# Side-chain recognition between a minibinder and Gp18

The target was Gp18, represented by a largely helical chain that may be one domain of the protein.

Target sequence: MERLIQWLDDQIMYIKEAIEKGSDKRHFITIWEYDHKNLLLVKEYITDYEKLTKDYEKLVKDYEKLTKDNHDVASQNRLLKLEKLELEGRHIYDDMRMKYRANRRKWGARHV

The binder had 64 residues, with two helices joined by a long loop.

Starting sequence: SKEELLAIARILETVTLHKLAYSISKALEGPEGSHPNDPPPMTAEQLQDSLDVIEEVLEMARRA

A model of the two together, with the target as the first chain:
């Protein structure tokens, strides 16, 4: 792609200089004016195509990054759920201890 | 698209043929026909480079 654009720039410069210097080759001046217009259209098309390709590549990279970030967040959520379950289990254990202590006061040691 | 790349290749071929025609015409004129404002004729190396670029576009069209 870069080689094509450089080639186009070289041809456009050559033709522009040929027209501006006023060569007395009248048949070629007309031909060169036509070629100049066509080369500018080709350059515009290639430039737009390159921009579209670059935009697509950026979108693919952004999608890959988003997918990885989503996976990392999902992994973190899984770890947080496990920590929450561990804390909830501790809370249940503490509640059982409080009930046991309350019942022991009410019934004395023979019920423990 | 494939069709657009083929159209581009035709434009590059046409421009190259026009430059080649000019270069041959310049060679046939000899030194008496030379004018200082005349652009330089295409060299064999420049022709080969142009053919290589055209082939690259045609290859892109084949893959499209």
């Amino acid at each position: 792609m870069e080689r094509l654009i450089q080639w186009l720039d070289d041809q456009i410069m050559y033709i522009k200089e040929a027209i501006e210097k006023g060569s007395d080759k009248r048949h070629f001046i007309t031909i060169w004016e036509y070629d100049h217009k066509n080369l500018l259209l080709v350059k515009e098309y290639i430039t737009d195509y390159e921009k579209l390709t670059k935009d697509y590549e950026k979108l693919v990279k952004d999608y890959e990054k988003l997918t990885k970030d989503n996976h990392d967040v999902a992994s973190q959520n899984r770890l947080l759920k496990l920590e929450k379950l561990e804390l909830e289990g501790r809370h249940i254990y503490d509640d059982m201890r409080m009930k046991y202590r309350a019942n022991r006061r009410k019934w004395g040691a023979r019920h423990v | 698209s494939k069709e657009e790349l083929l159209a581009i290749a035709r434009i590059l071929e046409t421009v190259t043929l026009h430059k080649l025609a000019y270069s041959i015409s310049k060679a046939l004129e000899g030194p008496e026909g030379s004018h200082p404002n005349d652009p330089p004729p295409m060299t064999a190396e420049q022709l080969q480079d142009s053919l290589d670029v055209i082939e690259e576009v045609l290859e892109m069209a084949r893959r499209a």

The site on Gp18 ran along helical surfaces, with nonpolar and aromatic residues such as L4, W7, Y14, F28, W32, V42 and Y45 lying among charged ones such as R3 and D35. It also took in a polar target loop, G22 to K25. The binder's first helix lay along the site, its loop reached the target's loop, and its second helix covered the target's R3, L4 and W7.

All structures and binding outcomes described here were computational predictions, not measured results.

1. Our model estimated that D38L sharply diminished binding. In the binder's loop, D38 had made a hydrogen bond to the target's S23 and a salt bridge to its K25, despite lying near the like charge of D24. Leucine could supply neither interaction, and the variant had no reliable pose. The polar contacts were probably worth more than relief from the repulsion. The starting design remained the running best.

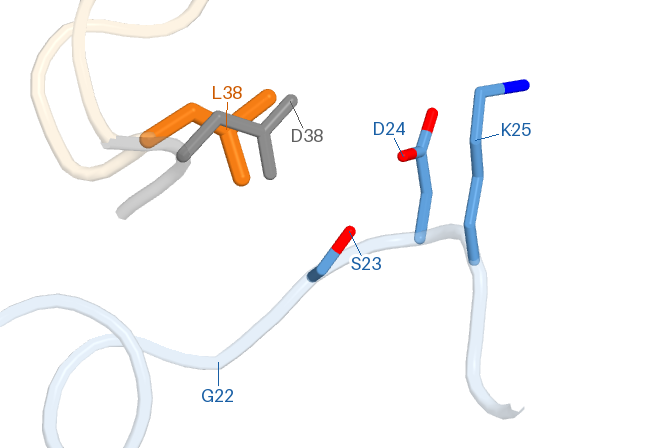
D38L beside the target's G22, S23, D24 and K25, with the old side chain in gray, the new one in orange and target residues in blue. Only one of the repeated predictions is pictured each time, with dashes for its possible hydrogen bonds; the text goes by what most predictions agree on, which may be fewer bonds.

2. Per the model, I11E/E56D probably impaired recognition of the target severely. I11, on the binder's first helix, had rested against the target's N38 and V42, while E56, on the second, had paired with its R3. No dependable pose emerged. Glutamate may have been costly to bury beside valine, and the shorter aspartate may have reached the arginine less easily, but the two effects could not be separated. Neither substitution was kept.

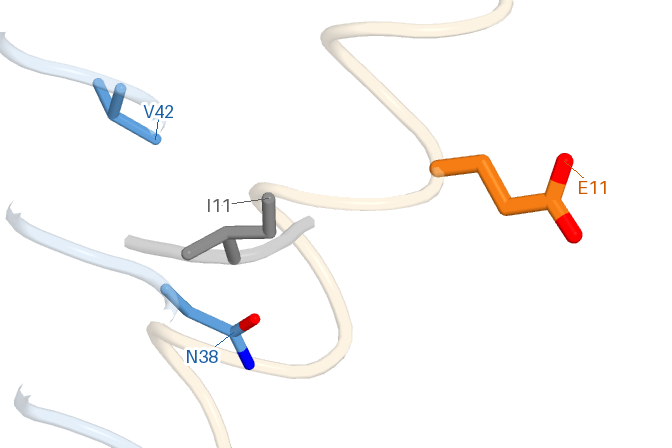
I11E near the target's N38 and V42, overlaid on the earlier design's pose.

3. The model indicated that I11S/T16V/D49E greatly weakened the interface, and it could not place the variant with certainty. Serine removed most of the hydrocarbon that the binder's I11 had presented to the target's N38 and V42. T16, on the same helix, had only grazed the target's W7, and D49E lengthened a second-helix partner of its R3 without changing the charge. Lost packing at position 11 was a plausible but unproven cause. The set was dropped.

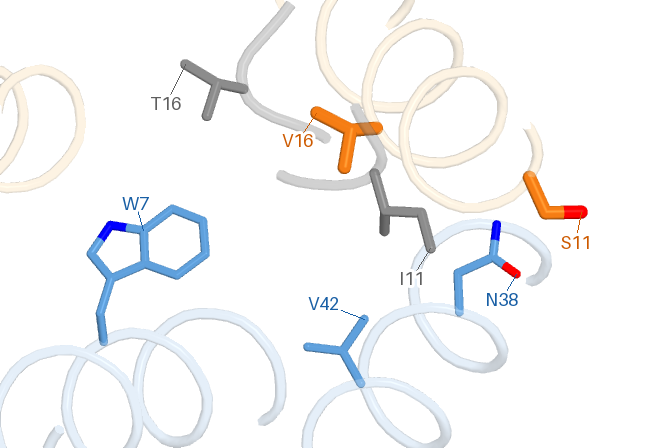
T16V and I11S with the target's W7, N38 and V42, overlaid on the earlier design's pose.

4. I11V/P39T/P40R, within the binder's contact region, was predicted to disfavor binding strongly. Valine trimmed only one carbon from I11, whereas the loop changed substantially. The binder's P39 had nestled against the target's Y14, A18 and W32, and P40 had met Y14 through both packing and a backbone hydrogen bond. Proline restricts the backbone and stacks well on aromatic rings, so losing both may have cost shape as well as contact. No trustworthy pose was available to test this, and the starting design stood.

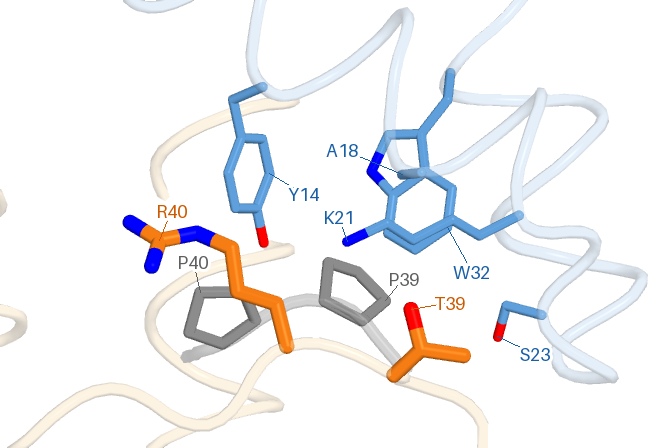
P39T and P40R with the target's Y14, A18, K21, S23 and W32, overlaid on the earlier design's pose.

5. Predicted binding after I11D/D49V was far worse than that of the running best, again without a settled pose. The pair put a carboxylate where the binder had covered the target's V42 and removed one that had paired with its R3. It was discarded. Each replacement of I11 had accompanied a large decline, suggesting a need for isoleucine's full nonpolar bulk, although none had been made alone.

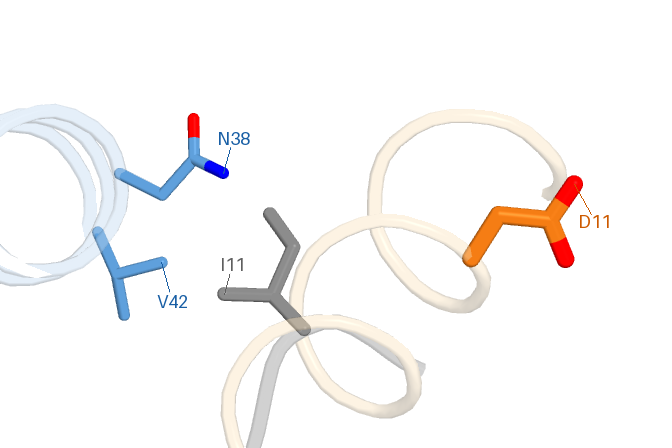
I11D near the target's N38 and V42, overlaid on the earlier design's pose.

6. With S25Q/K26I applied, binding was expected to be enhanced. Near the end of the binder's first helix, S25 had touched the target's F28, and K26 had stood close to the like-charged K25 of the target. Afterward, the binder's Q25 only brushed those two residues, and I26 scarcely reached the lysine. With little new contact, removal of the repulsion was the likeliest explanation, though glutamine's greater helix propensity might have contributed. The variant became the running best.

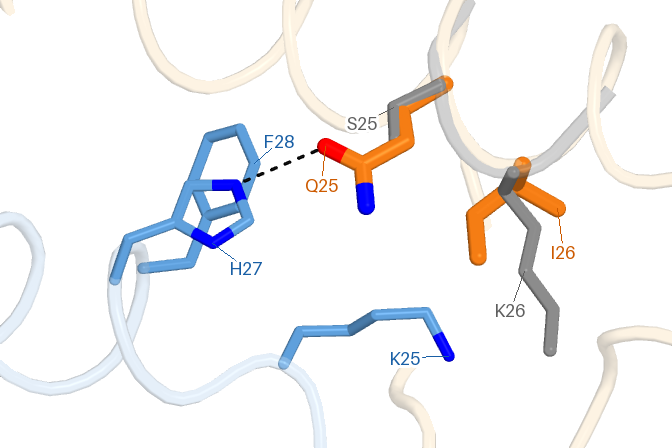
S25Q and K26I beside the target's K25, H27 and F28.

7. Our model estimated that L5F/D49N/D52E boosted binding. L5, early in the binder's first helix, had made no lasting contact, whereas F5 lay against the target's Y45 and Y49. On the second helix, N49 gave up the salt bridge to the target's R3 and only skimmed R3 and W7, while E52 preserved its own bridge to R3. The added aromatic packing may have outweighed the lost ion pair, but no substitution could be credited individually. All three were carried forward.

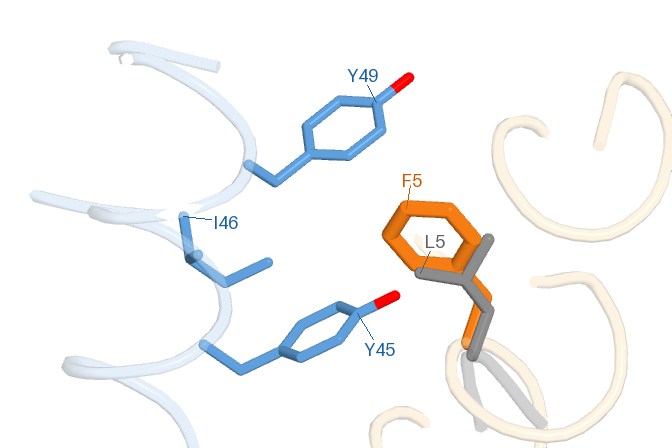
L5F beside the target's Y45, I46 and Y49.

8. Per the model, K19Y/V53D probably did serious harm to recognition of the target. On the binder's first helix, Y19 kept the contact that K19 had made with the target's Y14 but lost the hydrogen bond to Q11. On the second, V53 had fitted against the target's R3, L4 and W7, and D53 met only the latter two. A carboxylate there presumably shed water without finding a compensating charge. A new contact between the binder's Y22 and the target's K25 did not offset the changes, and the pair was set aside.

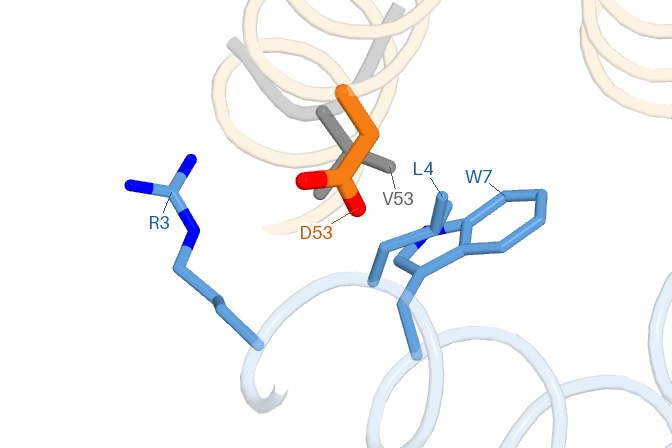
V53D among the target's R3, L4 and W7.

9. The model indicated that E4M/H18F/S50F markedly weakened the interface. Each substitution exchanged a hydrogen bond for nonpolar contact. On the binder's first helix, M4 met the target's Y45 and Y49 but no longer bonded to Y45, and F18 touched I31, Y34 and D35 but lost the bond to D35. On the second helix, F50 lay against the target's W7 and Q11 without serine's bond to W7.

   Elsewhere, the binder's K19 lost the target's Q11 and Y14, its F5 traded Y45 for the target's M1, and its Q25 gained F28. The added bulk may have shifted the binder and left polar partners unsatisfied. None of the substitutions was retained.

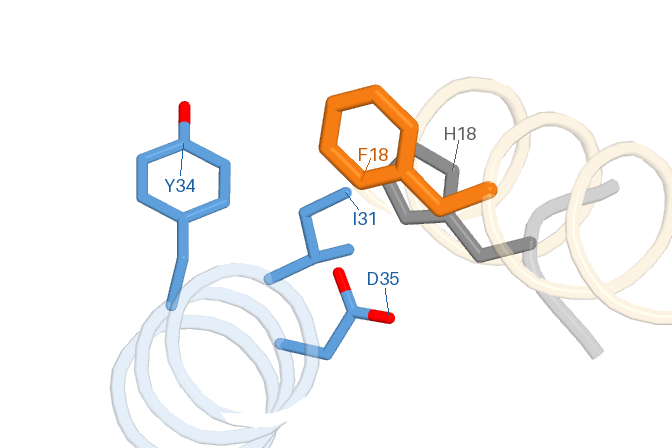
H18F beside the target's I31, Y34 and D35.

10. L12A/N49E, within the binding region, had a roughly neutral predicted influence. Alanine on the binder's first helix still touched the target's W7, as leucine had. On the second helix, E49 made firmer contact with W7 but approached the like charge of the target's D10. The binder's I8 and Q25 gained contacts with the target's I46 and F28, respectively, while its F5 lost Y45. Gains and losses may have canceled, and the running best was unchanged.

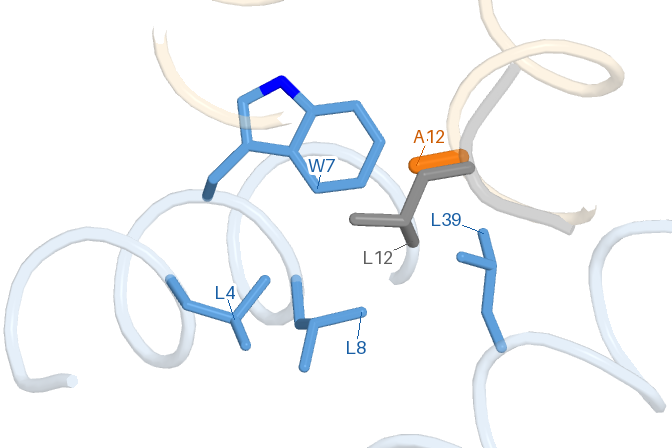
L12A with the target's L4, W7, L8 and L39.

11. Computed binding after H18Y/A21S/E52V was worse than that of the running best. On the binder's first helix, Y18 retained the target's I31 but lost both packing and hydrogen bonding with D35, and S21 largely withdrew from F28. On the second, V52 touched the target's R3 without a salt bridge, and E56 gained packing against that arginine. Both larger rings tried at position 18 had forfeited the D35 bond, suggesting that histidine suited this spot, though other losses accompanied each. The variant was not adopted.

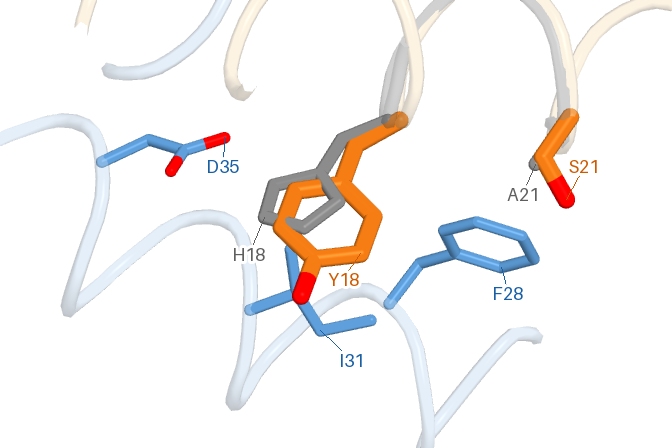
H18Y and A21S with the target's F28, I31 and D35.

12. With E4S/L12M applied, predicted binding was greatly reduced, and no credible pose remained. On the binder's first helix, E4 had lain against the target's Y45 and hydrogen-bonded to it, and L12 had met its W7. Serine may have been too short to reach the tyrosine, or methionine may have fitted poorly where leucine and alanine had been accommodated. The earlier contacts could not decide between these readings. Both substitutions were dropped.

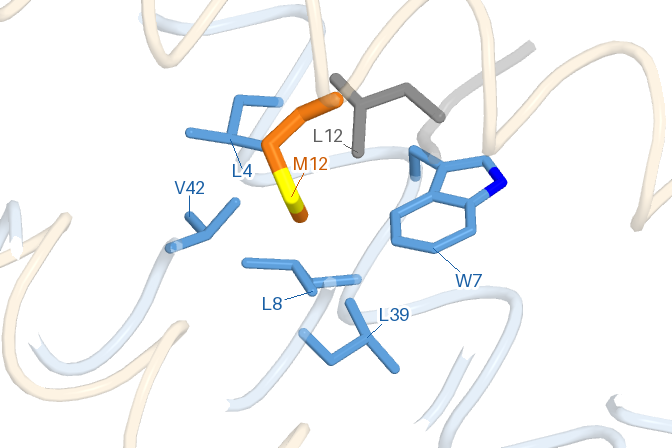
L12M with the target's L4, W7, L8, L39 and V42.

13. Our model estimated that K19R/Q25A left binding essentially unchanged. Arginine on the binder's first helix reproduced lysine's hydrogen bond to the target's Q11 and its contact with Y14, as might be expected of another long, flexible donor. The binder's Q25, which in the running best bonded to the target's H27, gave way to an alanine touching F28. The binder's F5 and A21 lost the target's Y45 and F28, respectively. The exchanges appeared tolerable, but the running best was retained.

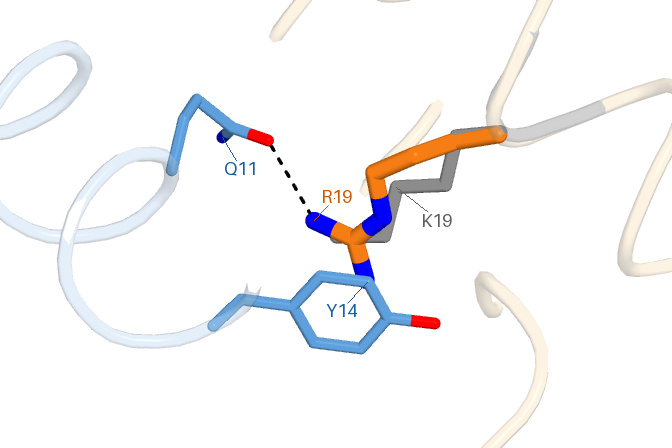
K19R beside the target's Q11 and Y14.

14. Per the model, S1M probably enhanced recognition of the target. At the binder's amino terminus, S1 had made a backbone hydrogen bond to the target's Y45, whereas methionine lay against its Y49. The binder's I8 also gained the target's I46, while E4 lost its hydrogen bond to Y45 and F5 its contact with that ring. As the only substitution, S1M accounted for the gain, perhaps by extending nonpolar coverage at this end of the site. The variant became the running best.

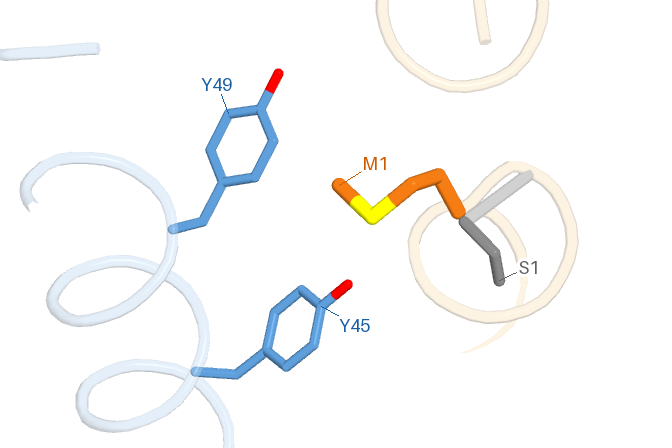
S1M beside the target's Y45 and Y49.

15. The model indicated that H35Y severely weakened the interface, leaving no well-defined pose. H35, in the binder's loop, had rested against the target's D24. Tyrosine is larger and cannot take on a positive charge, so it may have suited the acidic neighbor less well or disturbed the loop, but that modest contact did not explain the size of the effect. Histidine was kept.

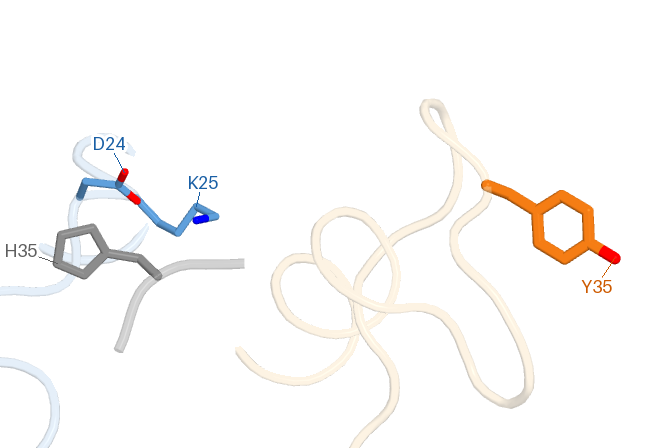
H35Y near the target's D24 and K25, overlaid on the earlier design's pose.

16. Y22Q/P39D, within the binder's contact region, was predicted to count heavily against binding. Y22, on the first helix, had met the target's F28 and W32, while P39, in the loop, had met its Y14, A18 and W32. Both rings flanking W32 were thus replaced by polar side chains, and the variant could not be positioned reliably. Loss of nonpolar cover was a reasonable inference, consistent with round 4, though neither position was tested alone. The pair was not carried forward.

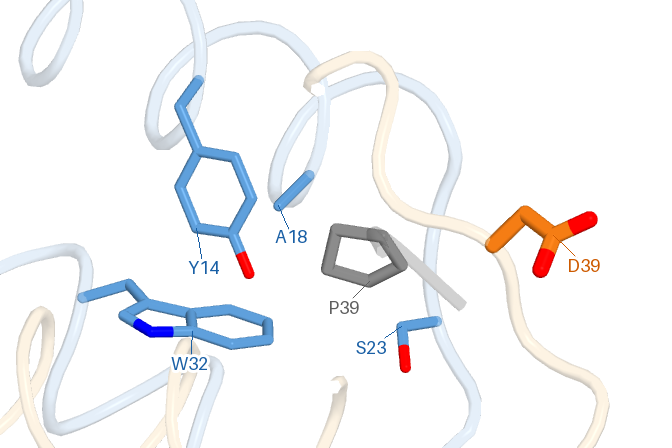
P39D with the target's Y14, A18, S23 and W32, overlaid on the earlier design's pose.

The best design overall came from round 14 and carried S1M/L5F/S25Q/K26I/D49N/D52E. It was predicted to bind far better than the starting design, through a confidently modeled interface.

Final sequence: MKEEFLAIARILETVTLHKLAYSIQIALEGPEGSHPNDPPPMTAEQLQNSLEVIEEVLEMARRA

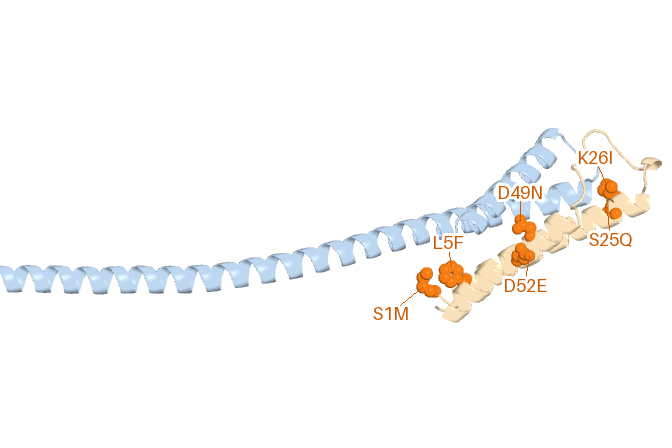
The whole final complex, with the target in pale blue, the binder in pale orange and side chains that differ from the start as orange spheres.

The predictions favored a binder that covered Gp18's nonpolar patches with well-fitted side chains. The binder's M1 and F5 met the target's Y49, I8 and I11 covered V42, and V53 sat against L4 and W7. Its Y22 and P39 flanked the target's W32, with P39 and P40 against Y14.

The favored polar contacts were equally specific: the binder's D38 with the target's S23 and K25, H18 with D35, S50 with W7, lysine or arginine at position 19 with Q11, and glutamates at 52 and 56 with R3. Histidine was preferred to tyrosine at binder position 35, and a neutral residue appeared preferable at 26, beside the target's K25.

The predictions argued against charges on the nonpolar patches, replacement of the loop prolines, and hydrophobic groups in place of these polar partners. Support was most direct for binder positions 1, 35 and 38, which were changed singly, and the other preferences were inferred from combined substitutions and modeled contacts.